The starting design was a nanobody set against helices and an adjoining loop of ClpS, the ATP-dependent Clp protease adapter protein from Aphanothecaceae.

Target sequence: MTTEVIEKRSTSSATVRKPAPRYRVLLHNDDFNSMEYVVQTLMQTVAGMTQPQAVDIMMEAHTNGTALVITCALEHAEFYCETLKNHGLTSSIEPDE

Starting binder: QVQLVESGGGLVQAGGSLRLSCAASGFTFDISAVWWYRQAPGKEREWVAAILFSVDSIWYADSVKGRFTISRDNAKNTVYLQMNSLKPEDTAVYYCNVEVLISERRSRHYWGQGTQVTVSA

Predicted starting complex, target first:
């Protein structure tokens, strides 16, 4: 609790200490990839995603233009987004605010 | 040659019913879904309902849920949209859109010419 300790490796100097930011991974509509491929890719990319969940996400993207895939920490969000893009889908991330 | 023919539109009083048909022919690829859209005068085209064959599910927009029903007749390669309890706000040109798989990954969409539905008060 003393001033000396704080100068080194101190997280308690973190007046900027914040909850770890979370990011939303979005899927955007595209009319070229088949619905089956979108559903399959979502299930392969996001661990634990079921077919009904993937269909819901695909339908929301198709009917509303954009769907939320998952909310997670930045590193995972970047991984999911890049993986979806590498499979030819349109994806982005944004802060969960 | 691929052809889509919508039919079944017409004039009906509020509370009435119509059944639209989307008949597809000439497709050499697997049809994976049939989508219904509508467009009212001066408005943007909006999605109404869909039947997704590959995942065996049927979906409806909130504005028509409980009133509209999709069905199909595989022998005739035809999808129907049964529209009950019609309201003046259902007035629009109705379009079917057939999605076909052209490969494991890619699909193509074909649009019909549309059929007019007019619901009078």
């Amino acid at each position: 609790m003393t001033t000396e300790v704080i100068e080194k490796r101190s997280t308690s100097s973190a007046t900027v200490r914040k909850p770890a930011p979370r990011y939303r991974v979005l899927l955007h509509n595209d009319d070229f990839n088949s619905m089956e491929y979108v559903v399959q890719t979502l299930m392969q990319t996001v661990a634990g995603m079921t077919q009904p969940q993937a269909v819901d996400i695909m339908m929301e993207a198709h009917t509303n233009g954009t769907a939320l895939v998952i909310t997670c920490a930045l590193e995972h969000a970047e991984f999911y987004c890049e993986t979806l893009k590498n499979h030819g889908l349109t994806s982005s991330i944004e802060p969960d605010e | 040659q691929v052809q889509l023919v919508e039919s079944g539109g017409g004039l009906v009083q509020a509370g009435g019913s119509l059944r639209l048909s989307c008949a597809a022919s000439g497709f050499t690829f697997d049809i994976s879904a049939v989508w219904w859209y509508r467009q009212a005068p001066g408005k943007e085209r909006e999605w109404v309902a869909a039947i997704l064959f590959s995942v065996d599910s049927i979906w409806y927009a909130d504005s028509v849920k409980g009133r509209f029903t999709i069905s199909r007749d595989n022998a005739k390669n035809t999808v129907y949209l049964q529209m009950n309890s019609l309201k003046p706000e259902d007035t629009a040109v109705y379009y079917c859109n057939v999605e076909v798989l052209i490969s494991e990954r890619r699909s193509r969409h074909y649009w019909g010419q549309g059929t007019q539905v007019t619901v009078s008060a």

The binder's W35, W47, L52 and W59 gathered around target M59, while its framework Y37 hydrogen-bonded to target H62. CDR3 ran along the target loop from F32 to S34, with binder R105 pairing backbone to backbone with target S34.

All structures and outcomes here came from computed predictions of the interface, not from measurements. Each variant was built from and compared with the reference, the best design up to that point.

## Variant 1: position 54

Mutating S to F at position 54 improved predicted binding. This CDR2 serine had hydrogen-bonded to target E36, whereas phenylalanine lay against target M35, E36, V39 and M58. Covering that largely nonpolar patch probably outweighed the lost bond. The variant became the reference.

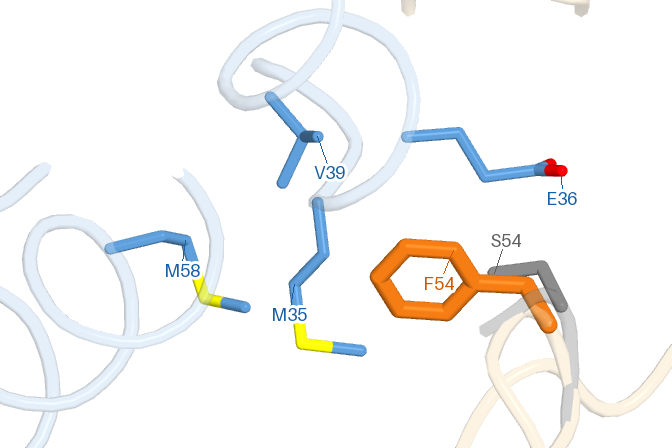
S to F at position 54, with the old side chain gray, the new one orange, and target M35, E36, V39 and M58 blue. Here and below, any dashes link polar atoms that lie close in one sampled model; a bond that most other predictions lack is treated as absent in the text.

## Variant 2: positions 59 and 104

W to D at position 59, with E to M at position 104, ranked lower. Tryptophan had covered target V55, D56 and M59, but aspartate reached only M59 and may have been repelled by D56. Binder position 104 also lost its backbone hydrogen bond to target S34, so either mutation could have been responsible.

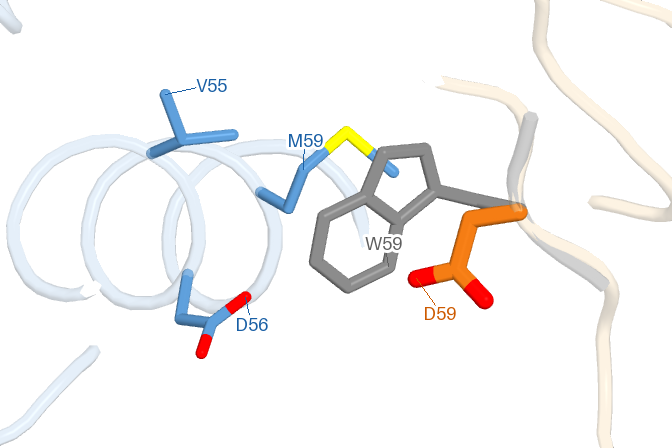
W to D at position 59, with target V55, D56 and M59.

## Variant 3: position 104

E to D at position 104 left the ranking about the same. Aspartate only grazed target S34 and Y37, and the backbone hydrogen bond to S34 disappeared, suggesting that it contributed little. The reference kept glutamate.

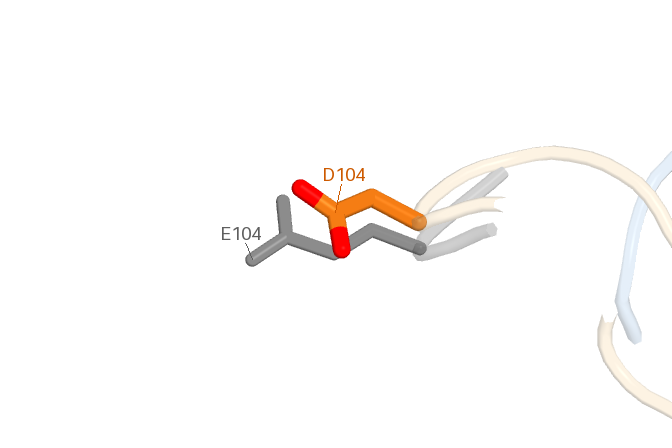
E to D at position 104, with no target residue near enough to show.

## Variant 4: positions 54 and 107

Combining F to L at position 54 with S to D at position 107 made predicted binding far worse. Phenylalanine had covered the patch around target M35, and serine had lain along target F32 and S34. The variant could not be placed reliably, leaving no new contacts to interpret.

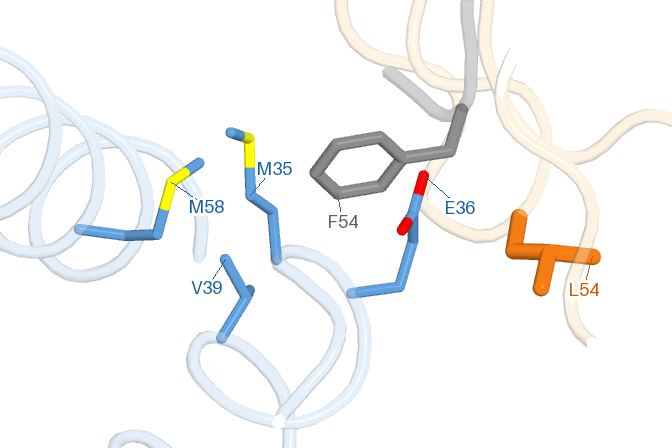
F to L at position 54, with target M35, E36, V39 and M58.

## Variant 5: position 54

With F to W at position 54, predicted binding was essentially unchanged. Tryptophan still met target M35, E36 and V39, though not M58. The patch apparently accepted a larger aromatic without rewarding it, and phenylalanine stayed.

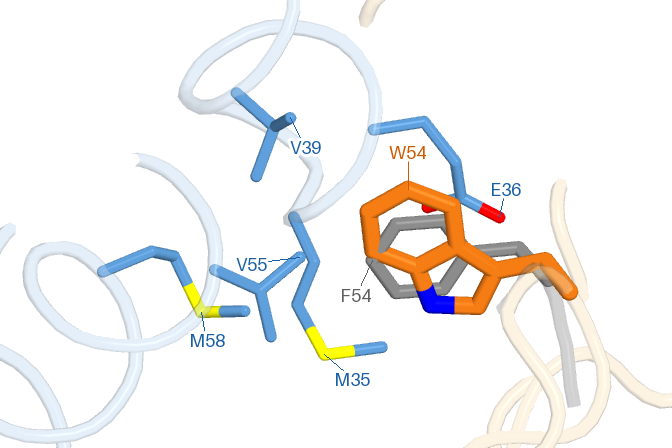
F to W at position 54, with target M35, E36, V39, V55 and M58.

## Variant 6: positions 105 and 106

R to Q at position 105 and R to Y at position 106 together ranked higher. Glutamine preserved the backbone pairing with target S34 and hydrogen-bonded to target N33, as binder R106 had done. Tyrosine replaced arginine against target F32, plausibly a better match for that ring. Binder E99 also gained a hydrogen bond to the target M35 backbone. Both mutations were carried forward.

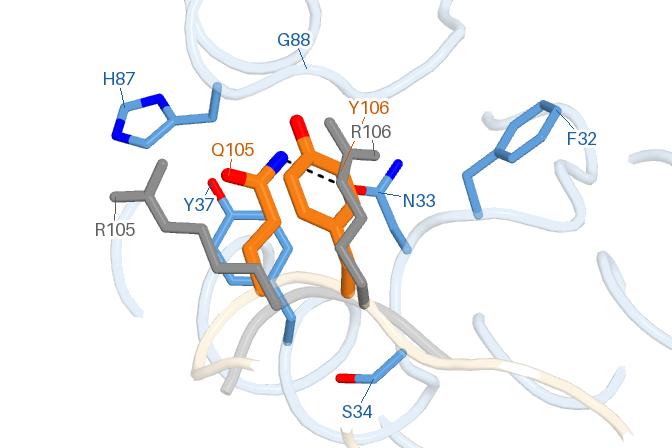
R to Q at position 105 and R to Y at position 106, with target F32, N33, S34 and Y37.

## Variant 7: position 106

The variant with Y to N at position 106 was predicted to bind worse. Both residues touched target F32, but the small amide probably offered it less surface than an aromatic ring did.

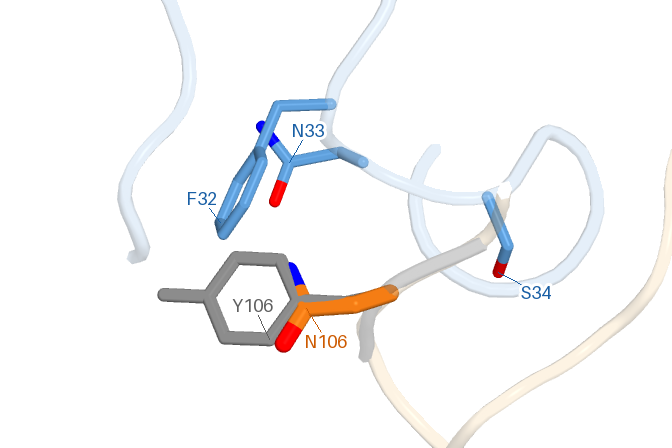
Y to N at position 106, with target F32, N33 and S34.

## Variant 8: positions 52 and 54

L to T at position 52, plus F to E at position 54, ranked far lower. The binder shifted: position 52 moved from target M59 to F79, and position 54 left its patch without finding a lasting partner. Making both side chains polar probably removed a hydrophobic anchor.

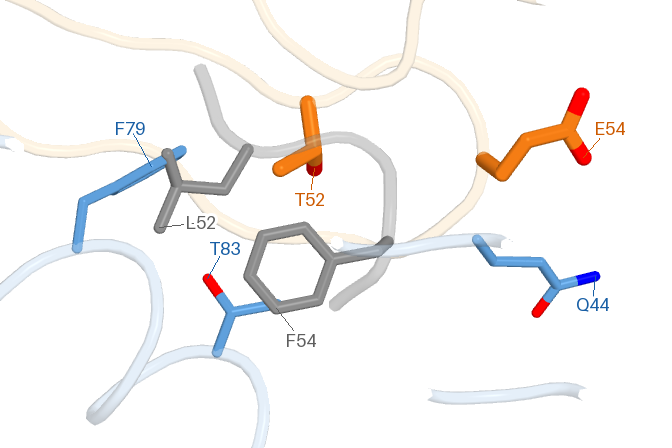
L to T at position 52 and F to E at position 54, with the old binder overlaid on the new pose near target Q44, F79 and T83.

## Variant 9: position 54

F to Y at position 54 weakened predicted binding. Tyrosine retained target E36 but lost M35 and V39. Since the bulkier tryptophan had been tolerated, the polar hydroxyl was a likelier cause than size alone.

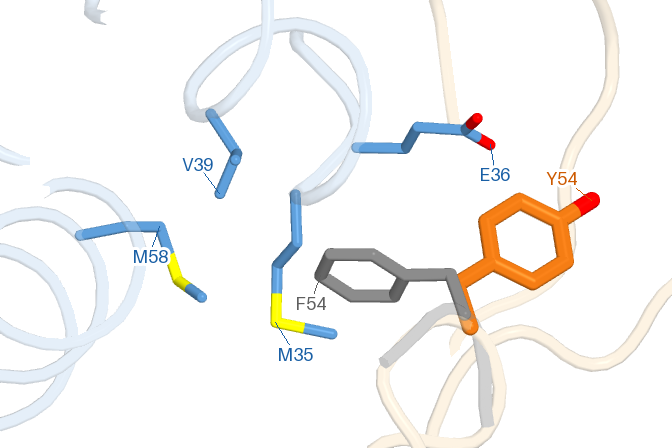
F to Y at position 54, with target M35, E36, V39 and M58.

## Variant 10: positions 101 and 105

Pairing L to F at position 101 with Q to R at position 105 gave a far lower ranking. Phenylalanine rested on target S34, which leucine had only brushed, and arginine kept glutamine's contacts. However, binder E99 and S107 lost their hydrogen bonds to the target backbone, perhaps because added bulk disturbed CDR3.

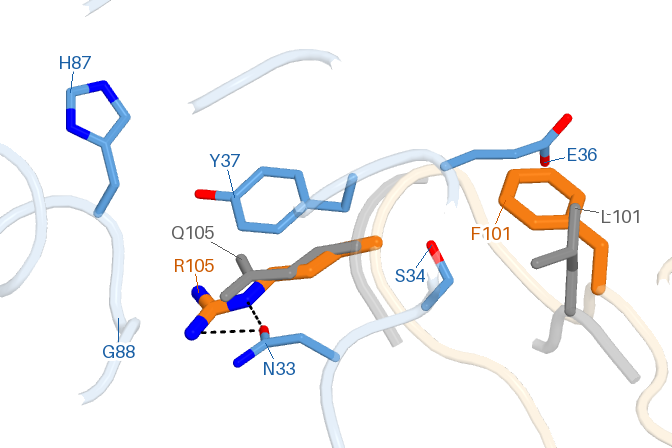
L to F at position 101 and Q to R at position 105, with target N33, S34, E36 and Y37.

## Variant 11: positions 99 and 101

With E to N at position 99 and L to N at position 101, the design was predicted to bind worse. Binder N101 gained a hydrogen bond to target E36, but N99 lacked glutamate's bond to the target M35 backbone, possibly because its side chain was too short.

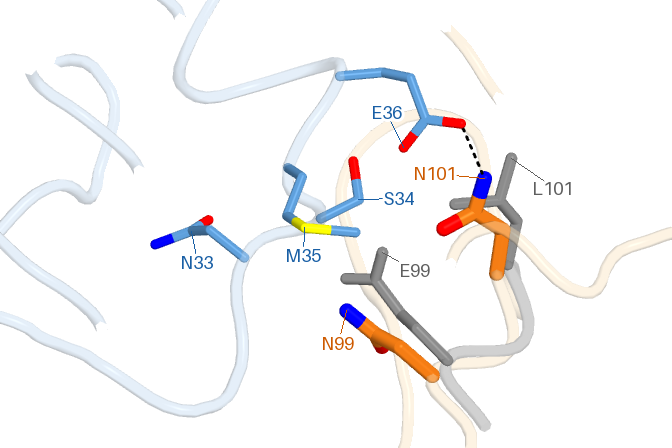
E to N at position 99 and L to N at position 101, with target S34, M35 and E36.

## Variant 12: positions 99 and 101

E to Y at position 99, alongside L to I at position 101, ranked far lower. Tyrosine kept a bond to the target M35 backbone, and isoleucine settled against target E36. Elsewhere, binder Y37, F54 and Y106 lost contacts with target H62, V39 and F32, respectively, suggesting that the local fit came at the expense of the wider interface.

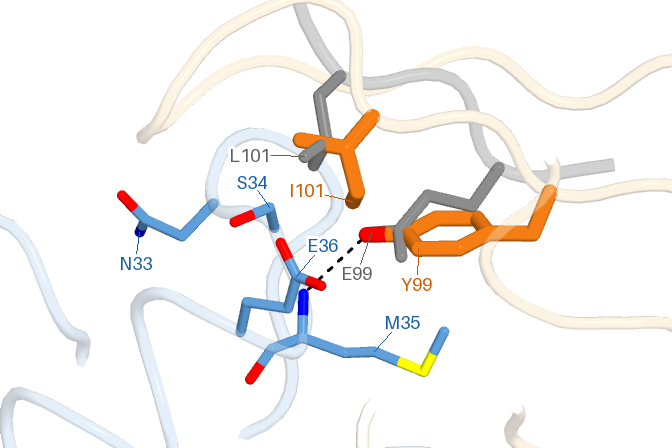
E to Y at position 99 and L to I at position 101, with target S34, M35 and E36.

## Variant 13: positions 107 and 109

After S to V at position 107 and H to K at position 109, predicted binding was worse. Valine preserved serine's contacts, and lysine formed a salt bridge with target D31, which histidine had hardly reached. Binder E99 lost its hold on target M35, a loss the bridge apparently did not repay.

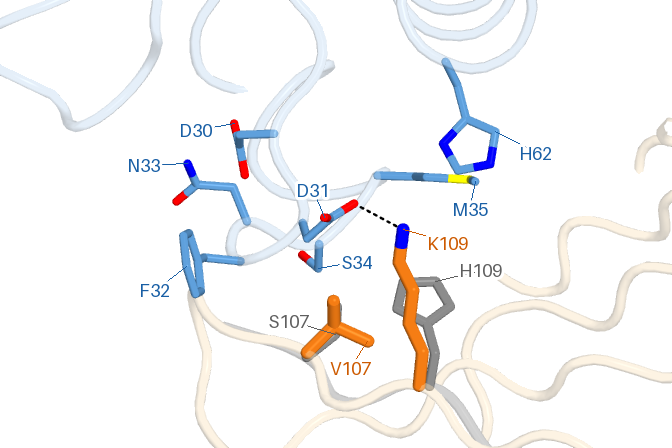
S to V at position 107 and H to K at position 109, with target D31, F32, S34 and M35.

## Variant 14: positions 29 and 33

F to N at position 29, with A to S at position 33, ranked higher. Before and after, binder position 29 had no stable target contact and position 33 only skimmed target M35, so the contacts did not explain the gain. Both CDR1 mutations entered the reference.

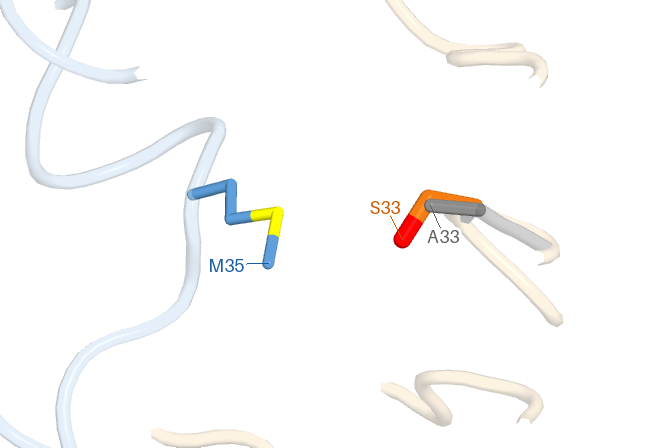
A to S at position 33, with target M35.

## Variant 15: positions 54 and 107

The variant carrying F to Y at position 54 and S to P at position 107 was predicted to bind far worse. Tyrosine again missed target M35. Proline, which has no backbone amide hydrogen, lost serine's pairing with target F32, and binder Y106 also parted from that residue.

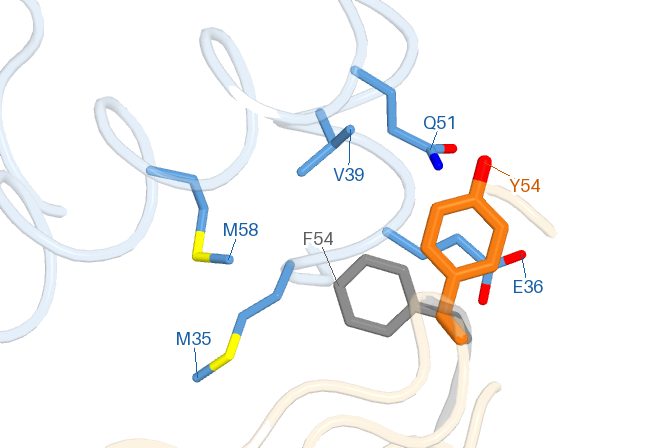
F to Y at position 54, with target M35, E36, V39, Q51 and M58.

## Variant 16: positions 35 and 99

W to Y at position 35 and E to W at position 99 sharply lowered the ranking. Tyrosine kept target M35, M59 and H62 but lost T63. The new tryptophan touched target D31, M35 and H62 without glutamate's bond to the M35 backbone. Either change could have spoiled the fit.

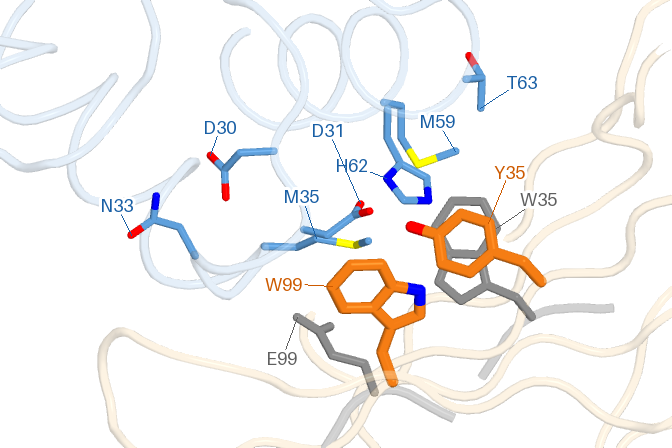
W to Y at position 35 and E to W at position 99, with target D31, M35, M59, H62 and T63.

## Variant 17: positions 52 and 106

L to I at position 52, combined with Y to Q at position 106, ranked lower. Isoleucine still met target M59, whereas glutamine made only glancing contact with target F32, where tyrosine had rested. Losing the ring was the likelier cause, as in variant 7.

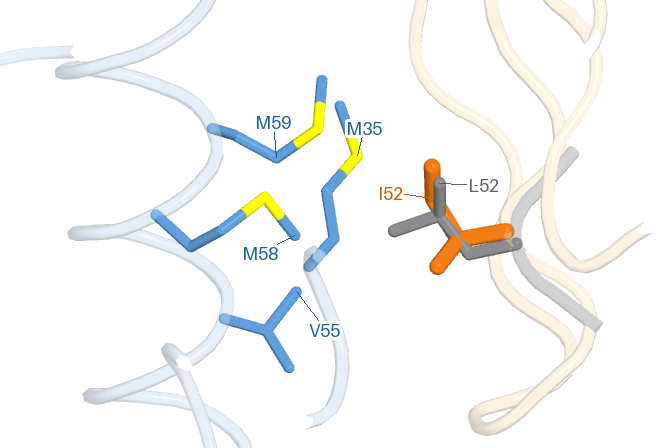
L to I at position 52, with target M35, V55, M58 and M59.

## Variant 18: positions 54 and 106

F to R at position 54 and Y to L at position 106 worsened predicted binding. Arginine formed a salt bridge with target E36 but gave up M35 and V39, while leucine kept target F32 and lost N33. Charge pairing seemed unable to offset the reduced packing.

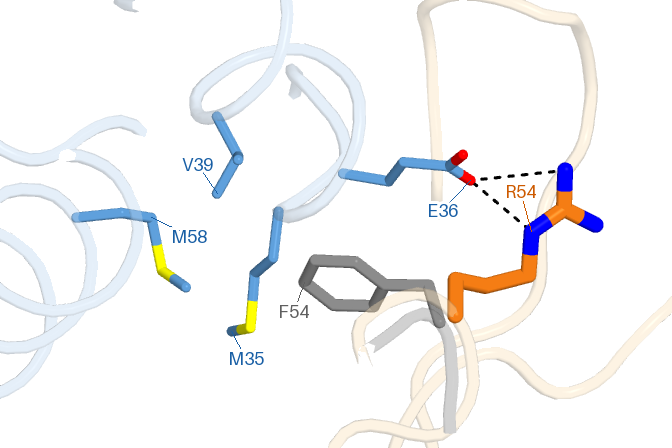
F to R at position 54, with target M35, E36, V39 and M58.

## The final design

The best design was variant 14, predicted to bind far better than the start. It carried F to N at position 29, A to S at position 33, S to F at position 54, R to Q at position 105 and R to Y at position 106.

Final binder: QVQLVESGGGLVQAGGSLRLSCAASGFTNDISSVWWYRQAPGKEREWVAAILFFVDSIWYADSVKGRFTISRDNAKNTVYLQMNSLKPEDTAVYYCNVEVLISEQYSRHYWGQGTQVTVSA

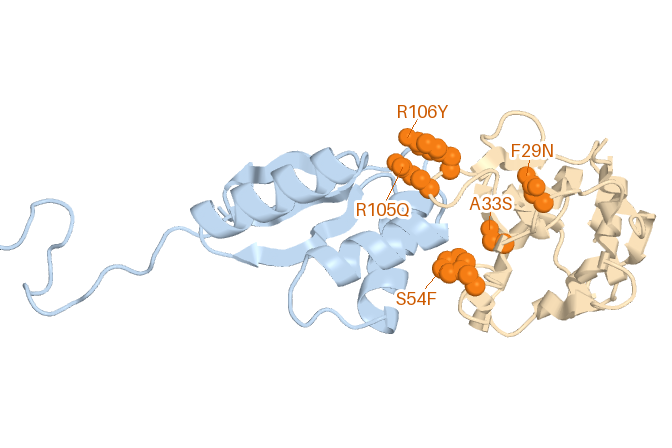
The final complex, with the target pale blue, the binder pale orange and the mutated side chains as orange spheres.

## What the predictions favored

Against the target's helices, the predictions favored nonpolar coverage. The clearest preference was for phenylalanine or tryptophan at binder position 54, over target M35, E36 and V39. Binder W35, W47, L52 and W59 surrounded target M59, and binder Y37 bonded to target H62, although none of these was tested alone.

Along the target's loop, they favored hydrogen bonds from binder E99, Q105 and S107 to the backbone of target M35, S34 and F32, respectively, with an aromatic ring at binder position 106 against target F32.

They disfavored tyrosine or charged residues at binder position 54, amides at 106, aromatic bulk at 99 or 101, and replacement of S107, though much of that evidence came from paired mutations. New salt bridges did not rescue variants that gave up existing packing or bonds to the target backbone.